A proline sits in a loop of the target, the ribosomal protein S18 acetylase RimI from Bacteroidota. Its ring offers a small nonpolar surface, with a valine and a leucine on either side and helices close by. The binder is a helical miniprotein of 92 residues.

Target sequence: MNFRKATINDVSIIVEMIADDELGKKRENFQVPLPNEYLNAFDKIHSDQNQELIVVENENAEIIGTLQLSFIQYLTYRGGIRAQIEAVRIRKDKRGLGIGKTMFEWAINRAKERNAHLLQLTTDKKRPKAIKFYEDLGFKATHEGMKMHFK

Starting binder: SDVKVKAVVNGYIKHLERKHGGEEKLAEFIRTASRKELLELFEKFAKQMAKSYGKKDAEKGLKYLAAELEKYAKDAGLLTEIVKEIIKKLRQ

This is the structural model for those sequences.
């Protein structure tokens, strides 16, 4: 598997993957041709040194997964950098093959390379099997996530 | 921009390939489709492009899409003529 930064030509398949479940279908507006709002967001991500939108390719250069890393500078922890992983998706026909573990292991190593002092994520409380998956990778569920939606 | 339009059109072509079952199946569809079917395909694309990107980028997208698919068309210039018709309507 090959991990690389997304290019503008990858954006349509990335959005297709993040929209490919019941929650994603309601949250996202995946259309073909791709709506401009996604390309505008990509421009901002691509120009931001602290945003890494990643695609995962198989041996045939087919895109089989995606993830996004954010690197956030804080004063706390003596000027620590926190890495945050979001929007981890595996192409529907490639799920259940251990690819998810490899993607998170890559992200953990990338966070260390960028000198982050921790890597954080959130997960749906309704998916208890996911909690064990993350704990087996070395994550600890030490805090509550709080969200306020303005839309 | 031309870069965004080309990326969107390339993504649309890949979508068509998946919908039809691969590049060869898309090529067969373009080769055998009626003029009406091809017109409907390009009009649907143009409408969505214009909605998201405006008329000028929709015209650029139509031209790029036709250029990429022309190699599959049963008659030379068929897609180009369809695009000219749609562009005329967009400019009204």
């Amino acid at each position: 598997m090959n991990f690389r930064k997304a290019t503008i030509n990858d954006v349509s398949i990335i959005v297709e993957m993040i929209a490919d479940d019941e929650l994603g279908k309601k949250r996202e507006n995946f259309q073909v041709p791709l709506p401009n709002e996604y390309l505008n967001a990509f421009d901002k991500i691509h120009s931001d040194q602290n945003q890494e939108l990643i695609v995962v390719e198989n041996e045939n250069a087919e895109i089989i997964g995606t993830l996004q890393l954010s690197f956030i500078q804080y004063l706390t922890y003596r000027g620590g950098i926190r890495a945050q992983i979001e929007a981890v998706r595996i192409r529907k026909d490639k799920r259940g093959l251990g690819i998810g573990k490899t993607m998170f292991e890559w992200a953990i190593n990338r966070a260390k390379e960028r000198n982050a002092h921790l890597l954080q994520l959130t997960t749906d409380k309704k998916r208890p099997k996911a909690i064990k998956f993350y704990e087996d990778l070395g994550f600890k569920a030490t805090h509550e996530g709080m969200k306020m939606h303005f839309k | 921009s031309d870069v965004k339009v080309k990326a969107v059109v390339n993504g649309y072509i890949k979508h068509l390939e998946r919908k039809h079952g691969g590049e060869e199946k898309l090529a067969e569809f373009i080769r055998t489709a009626s003029r009406k079917e091809l017109l409907e395909l390009f009009e649907k694309f143009a409408k969505q492009m214009a909605k998201s990107y405006g008329k000028k980028d929709a015209e650029k997208g139509l031209k790029y899409l036709a250029a990429e698919l022309e190699k599959y068309a049963k008659d030379a210039g068929l897609l180009t003529e369809i695009v000219k018709e749609i562009i005329k309507k967009l400019r009204q």

The proline is target P33, and the starting binder surrounds it with V8 and Y12 from helix 1 and F45, Q48 and M49 from helix 3. All structures and outcomes here come from computation, with nothing measured in an assay. Each trial makes substitutions in the binder and is compared with the reference, the best design so far.

## Trial 1: V3M/R18Y

Is V3M/R18Y expected to bind tighter, looser or the same?

Prediction: Much looser. In helix 1, V3 rests against target I8 and R18 forms a salt bridge with target E16. Tyrosine cannot supply that positive charge, and methionine is longer and more flexible than valine. The variant has no reliable placement on the target, and either substitution could be responsible. The starting design remains the reference.

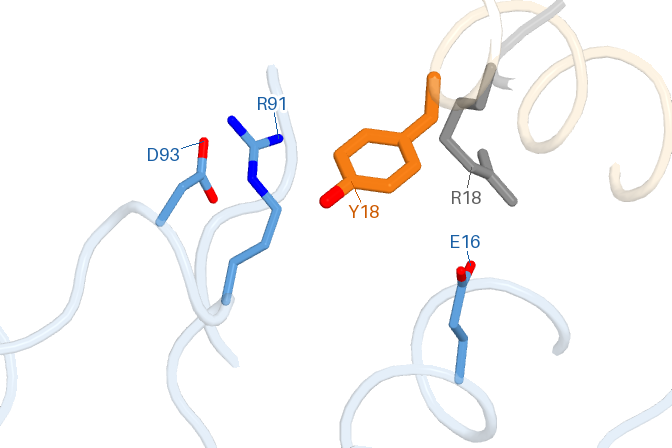
R18Y near target E16, R91 and D93, with the old side chain gray, the new one orange and target residues blue. Here and below, any dashes link polar atoms that lie close in one sampled model; the discussion ignores those that don't recur across predictions.

## Trial 2: K4F/F45M

Is K4F/F45M a predicted upgrade over the reference?

Prediction: No, a downgrade. K4 lies along target L39, hydrogen-bonds to N40 and forms a salt bridge with D43, while F45 touches target P33. Phenylalanine at position 4 cannot make the polar bonds, and methionine at 45 gives up a flat ring. Both are plausible costs, but the modelled complex is too uncertain to separate them. Neither is kept.

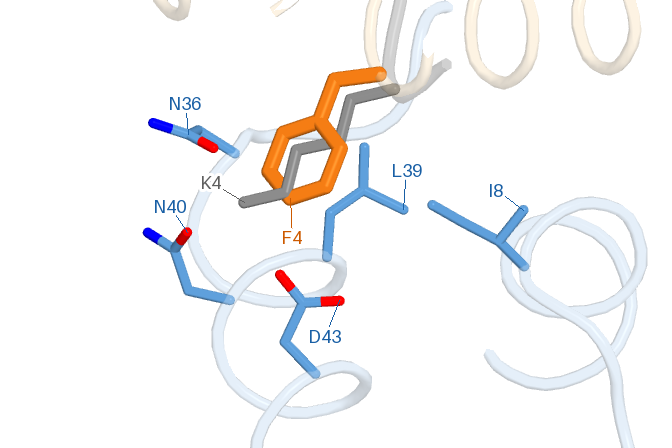
K4F beside target N36, L39, N40 and D43.

## Trial 3: F45V/Y53F

Does F45V/Y53F strengthen or weaken binding?

Prediction: It weakens it. Y53, in helix 3, lies against target L34, N36 and L39 and hydrogen-bonds to the backbone of L34 and N36. Phenylalanine keeps the ring without the hydroxyl, while valine at 45 has less reach toward target P33. No dependable pose shows which matters more, and the reference stands.

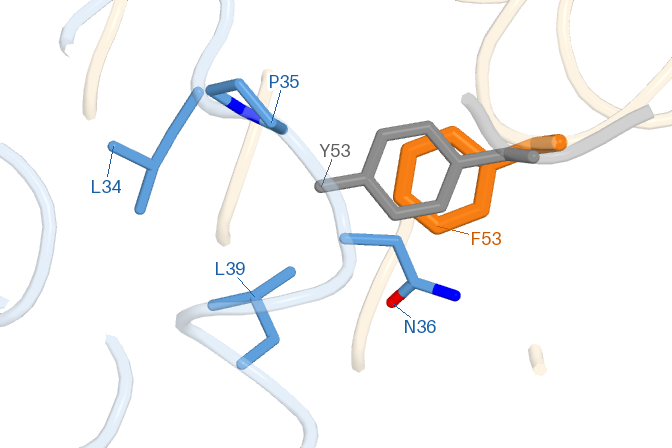
Y53F beside target L34, P35, N36 and L39.

## Trial 4: F45I/Y53I

What verdict would you give F45I/Y53I?

Prediction: Strongly unfavourable; binding goes far down. Isoleucine keeps both positions nonpolar, but replaces the rings that meet target P33, L34 and L39 with shorter, branched side chains. The binder no longer docks convincingly, which suggests that nonpolar character alone is insufficient at one or both positions. The pair is dropped.

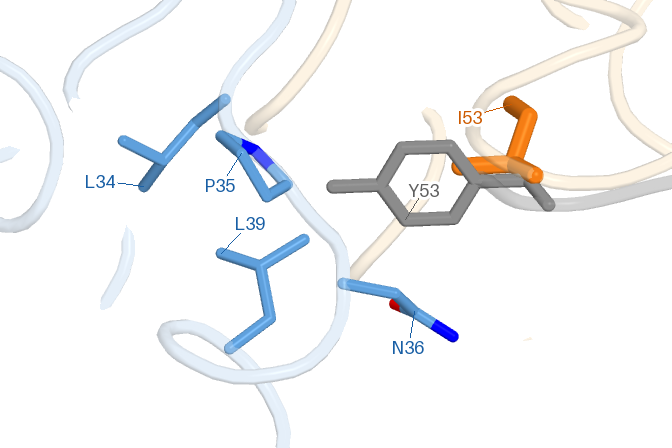
Y53I next to target L34, N36 and L39.

## Trial 5: Y12V/Y53L

What does Y12V/Y53L do to the strength of the complex?

Prediction: It weakens it greatly. Y12 covers target V32 and P33, and valine is probably too short to do the same. Leucine at 53 lacks the hydroxyl that can bond to the target backbone. With an aromatic residue gone from each interface helix, the binder's position becomes uncertain. The reference is unchanged.

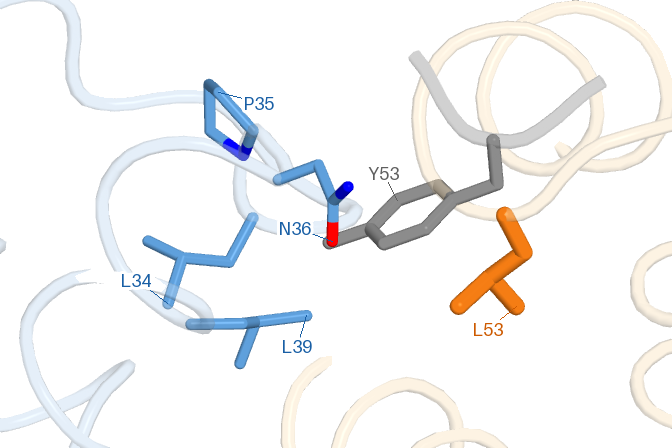
Y53L facing target L34, N36 and L39.

## Trial 6: A76P

Tighter, looser or the same: where does A76P land?

Prediction: About the same. Position 76 is in a binder loop, and neither alanine nor proline makes lasting contact with the target. Proline restricts the backbone, which this loop apparently tolerates. The substitution is not carried forward.

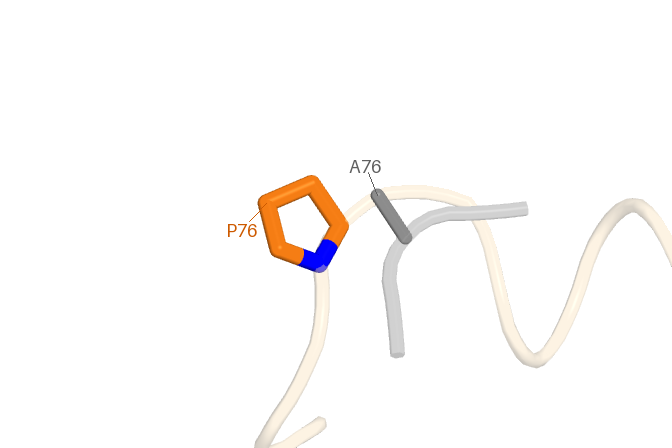
A76P, with no target residue close enough to be drawn.

## Trial 7: M49Y/Y53F

Would you call M49Y/Y53F an upgrade?

Prediction: No, a steep downgrade. M49 touches target P33, and a rigid tyrosine may crowd a space to which methionine can adapt. Y53F again removes the hydroxyl beside the target backbone. Without a trustworthy pose, both explanations remain guesses, and both substitutions are set aside.

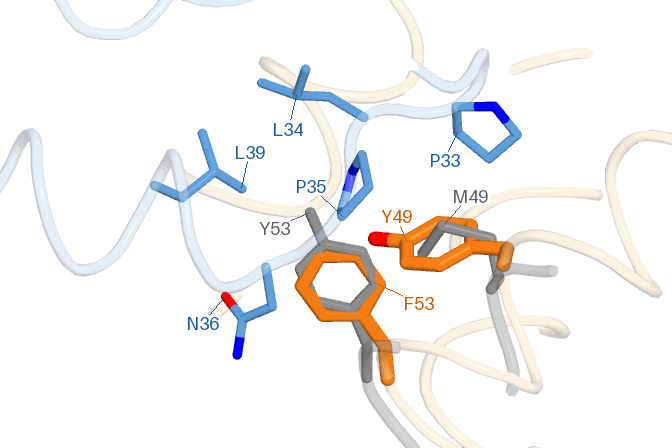
M49Y/Y53F around target P33, L34, N36 and L39.

## Trial 8: V8D

Is V8D predicted to strengthen or weaken binding?

Prediction: To weaken it severely. V8 sits against target P33 and L39, both nonpolar, and the aspartate variant finds no clear placement. Here a single substitution is responsible. The likely reason is that a carboxylate must shed water to enter this patch and finds no charged partner there. Valine stays.

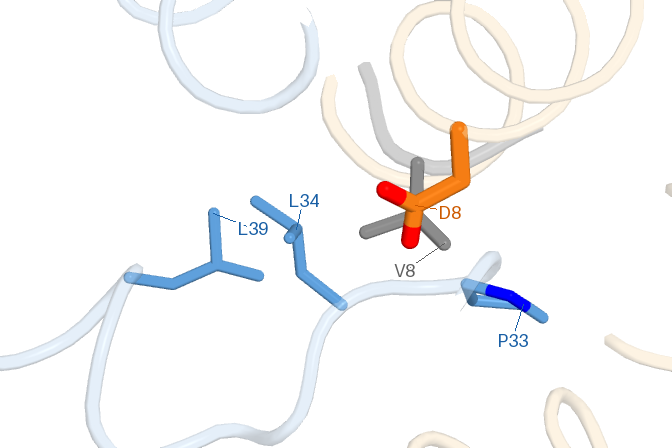
V8D near target P33, L34 and L39.

## Trial 9: Y12F/H15Y

How would you judge Y12F/H15Y for binding?

Prediction: Favourable; binding goes up. F12 keeps the contact with target V32, though it loses the one Y12 has with P33. H15 touches only target V32, whereas Y15 also reaches E16 and F30. The larger ring's wider coverage is a plausible source of the gain, although F12 may contribute. This variant becomes the reference.

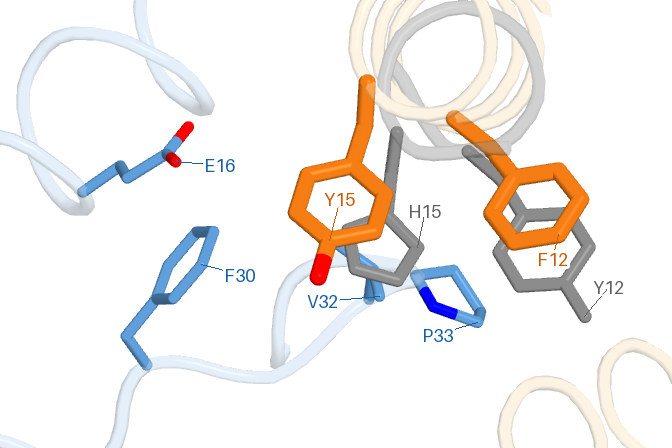
Y12F/H15Y with target E16, F30, V32 and P33.

## Trial 10: K4H/R18I

How does K4H/R18I affect the strength of the complex?

Prediction: It weakens it. H4 trades lysine's salt bridge and its hydrogen bond to target N40 for hydrogen bonds to N36 and D43, and lies against L39, N40 and D43. In the reference, R18 touches target I13 and pairs with E16; I18 holds on to neither. Binder Y15 also loses target F30. The losses around position 18 look the likelier cause, since H4 stays well engaged. The pair is not kept.

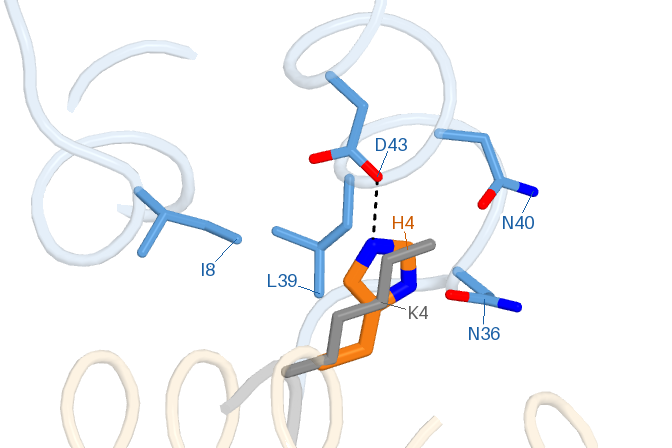
K4H among target N36, L39, N40 and D43.

## Trial 11: V3W/A7K

Does V3W/A7K come out tighter, looser or the same?

Prediction: Far looser. A7 sits against target I8, which V3 only grazes in this reference. Tryptophan adds considerable bulk, and lysine brings length and charge to a nonpolar contact. Crowding is a reasonable guess, but there is no reliable pose to confirm it. The reference holds.

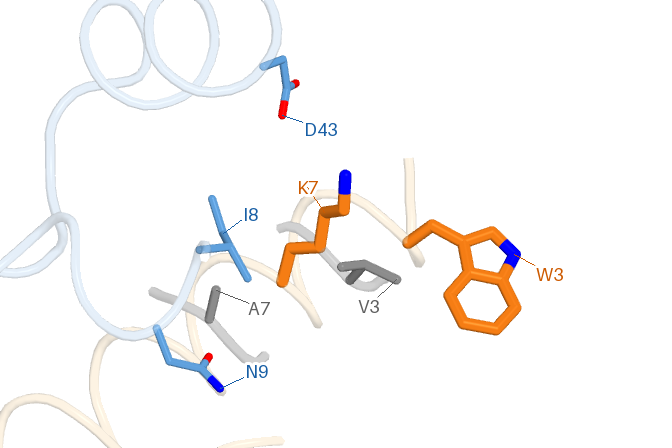
V3W/A7K near target I8, N9 and D43.

## Trial 12: F12M/Y53I

Is F12M/Y53I an upgrade on the reference?

Prediction: No, a large downgrade. Methionine replaces the ring on target V32, and isoleucine removes the ring and hydroxyl beside target L34 and N36. As in trial 5, losing both aromatics leaves the docking uncertain, without telling us how much each matters. Neither substitution goes forward.

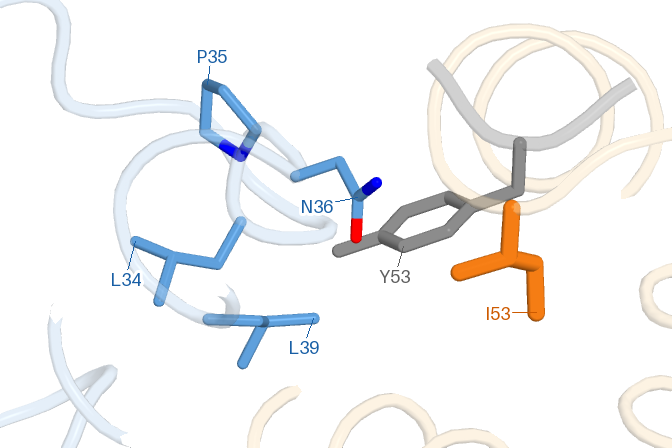
Y53I alongside target L34, P35, N36 and L39.

## Trial 13: F45Q

Should we expect F45Q to strengthen or weaken binding?

Prediction: To weaken it sharply. This time position 45 changes alone, and that is enough to leave the complex without a convincing pose. An aromatic face suits a proline ring such as target P33, and a polar amide is probably a poor replacement. F45 may also help hold the binder's helices together. It stays.

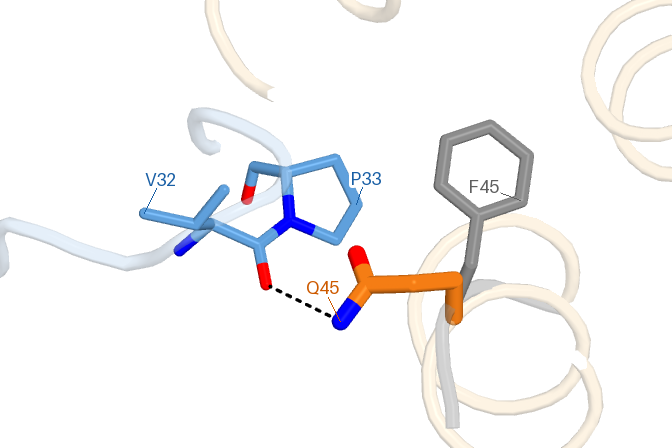
F45Q near target V32 and P33.

## Trial 14: K4Q/Y53E

What is your verdict on K4Q/Y53E?

Prediction: Very unfavourable; binding falls a long way. Glutamine can hydrogen-bond but has no charge to pair with target D43. Glutamate replaces the ring at 53 with a negative charge near nonpolar target L34 and L39. The placement is unreliable, so the blame cannot be divided. The reference is retained.

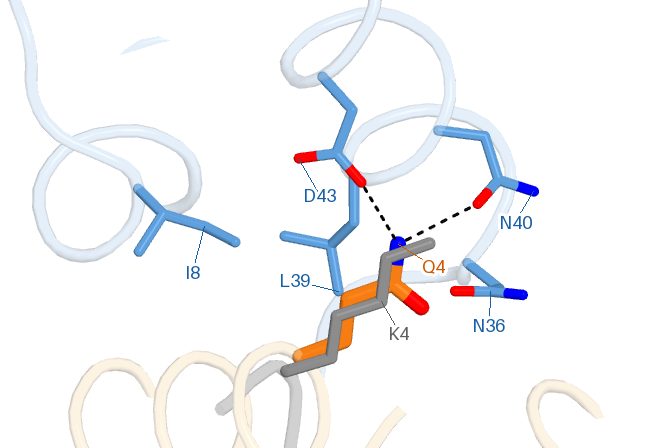
K4Q next to target N36, L39, N40 and D43.

## Trial 15: L26F

What does L26F do to the complex?

Prediction: It strengthens it. Position 26 is in helix 2, and neither leucine nor phenylalanine keeps in touch with the target, so contacts do not explain the gain. The larger side chain might steady the binder's own fold. L26F joins the reference.

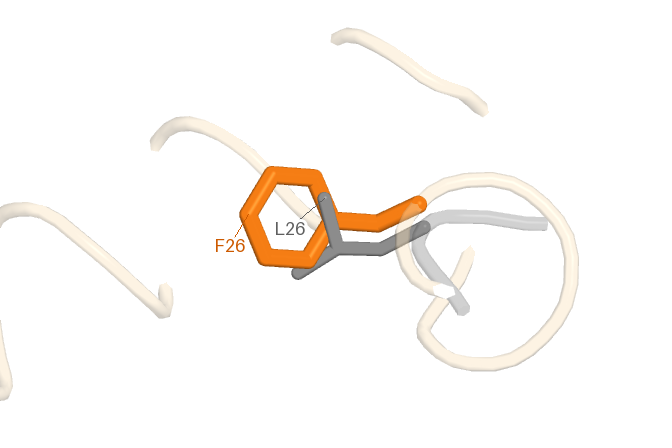
L26F, with no target residue near enough to appear.

## Trial 16: N10L

Is binding with N10L tighter, looser or the same?

Prediction: Tighter. N10 only brushes target N9, whereas L10 settles against it. Even a polar residue has carbon surface that a leucine can cover. Leucine also favours a helix more than asparagine does, so it may stabilise helix 1. The substitution is carried forward.

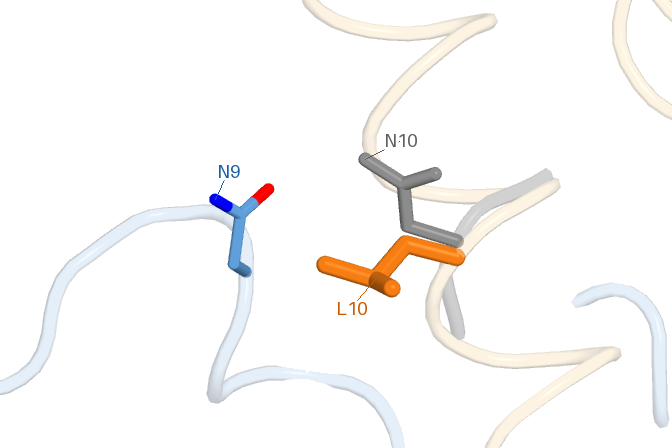
N10L beside target N9.

## Trial 17: V8A/L16F

Does V8A/L16F count as an upgrade?

Prediction: Yes, an upgrade. A8 gives up valine's contact with target L39 and only skims P33. F16 just reaches target V32, where L16 has no lasting contact. Elsewhere, binder Q48 gains a hydrogen bond to the backbone of target P33, while binder Y53 loses its side-chain packing with target L34 and its bond to the N36 backbone.

The binder may be settling slightly differently, though neither substitution can be credited alone. Set beside V8D, this suggests that position 8 tolerates a smaller side chain far better than a negative charge. Both substitutions enter the reference.

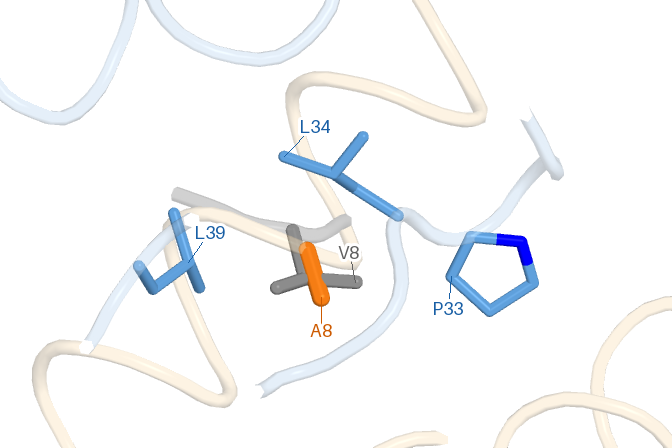
V8A facing target P33, L34 and L39.

## Trial 18: V3I/K4H

Is V3I/K4H predicted to strengthen or weaken binding?

Prediction: To strengthen it. I3 keeps valine's contact with target I8 using a slightly larger branched side chain. H4 gives up the salt bridge but hydrogen-bonds to target N36 and D43 and lies against L39, N40 and D43, just as in trial 10. That points to R18I as the earlier liability, although the reference has changed since, and I3 may account for the gain here. Both are kept.

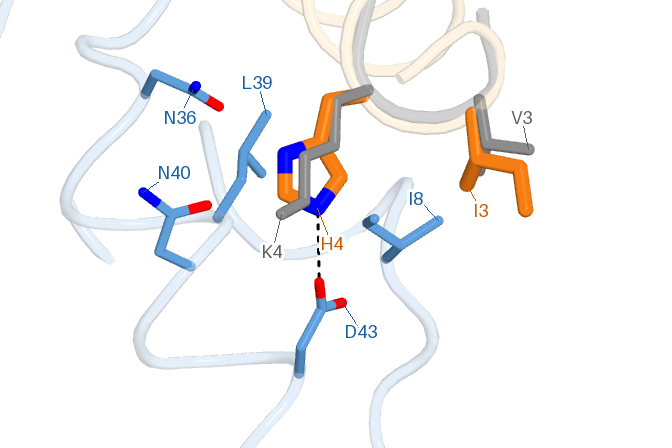
V3I/K4H with target I8, N36, L39, N40 and D43.

## What this target wants

The best design overall is the trial 18 variant, which carries V3I/K4H/V8A/N10L/Y12F/H15Y/L16F/L26F. It is predicted to bind far better than the start, with a confidently modelled interface.

Final binder: SDIHVKAAVLGFIKYFERKHGGEEKFAEFIRTASRKELLELFEKFAKQMAKSYGKKDAEKGLKYLAAELEKYAKDAGLLTEIVKEIIKKLRQ

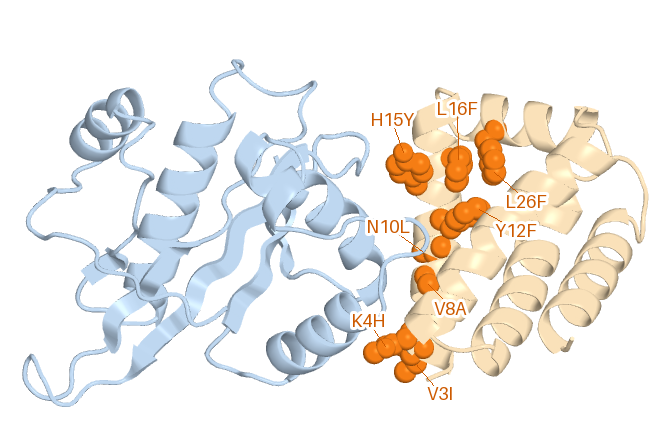
The whole final complex, with the target pale blue, the binder pale orange and side chains that differ from the start as orange spheres.

The predictions favour a largely aromatic, nonpolar surround for target V32 and P33. In the final model, binder F12, F45, Q48 and M49 all meet the proline, and Y15 spans target E16, F30 and V32. Hydrogen bonds to the target backbone accompany this packing: Q48 to P33, S52 to N36 and Y53 to L34. Every variant lacking tyrosine at 53 fares worse, though each also carries another substitution.

Along binder helix 1, they favour modest nonpolar side chains at 3 and 7 against target I8, a small uncharged residue at 8, and leucine at 10 against target N9. Position 4 suits a hydrogen-bond donor, such as histidine or lysine, that reaches target D43, and position 18 suits an arginine paired with target E16. Away from the interface, phenylalanine is preferred to leucine at 26.

The clearest things to avoid are aspartate at 8 and glutamine at 45, each predicted to be very costly alone. Paired substitutions also argue, less directly, against bulk at 3 and 7, tyrosine at 49, and giving up the rings at 12 and 45, the tyrosine at 53 or the arginine at 18.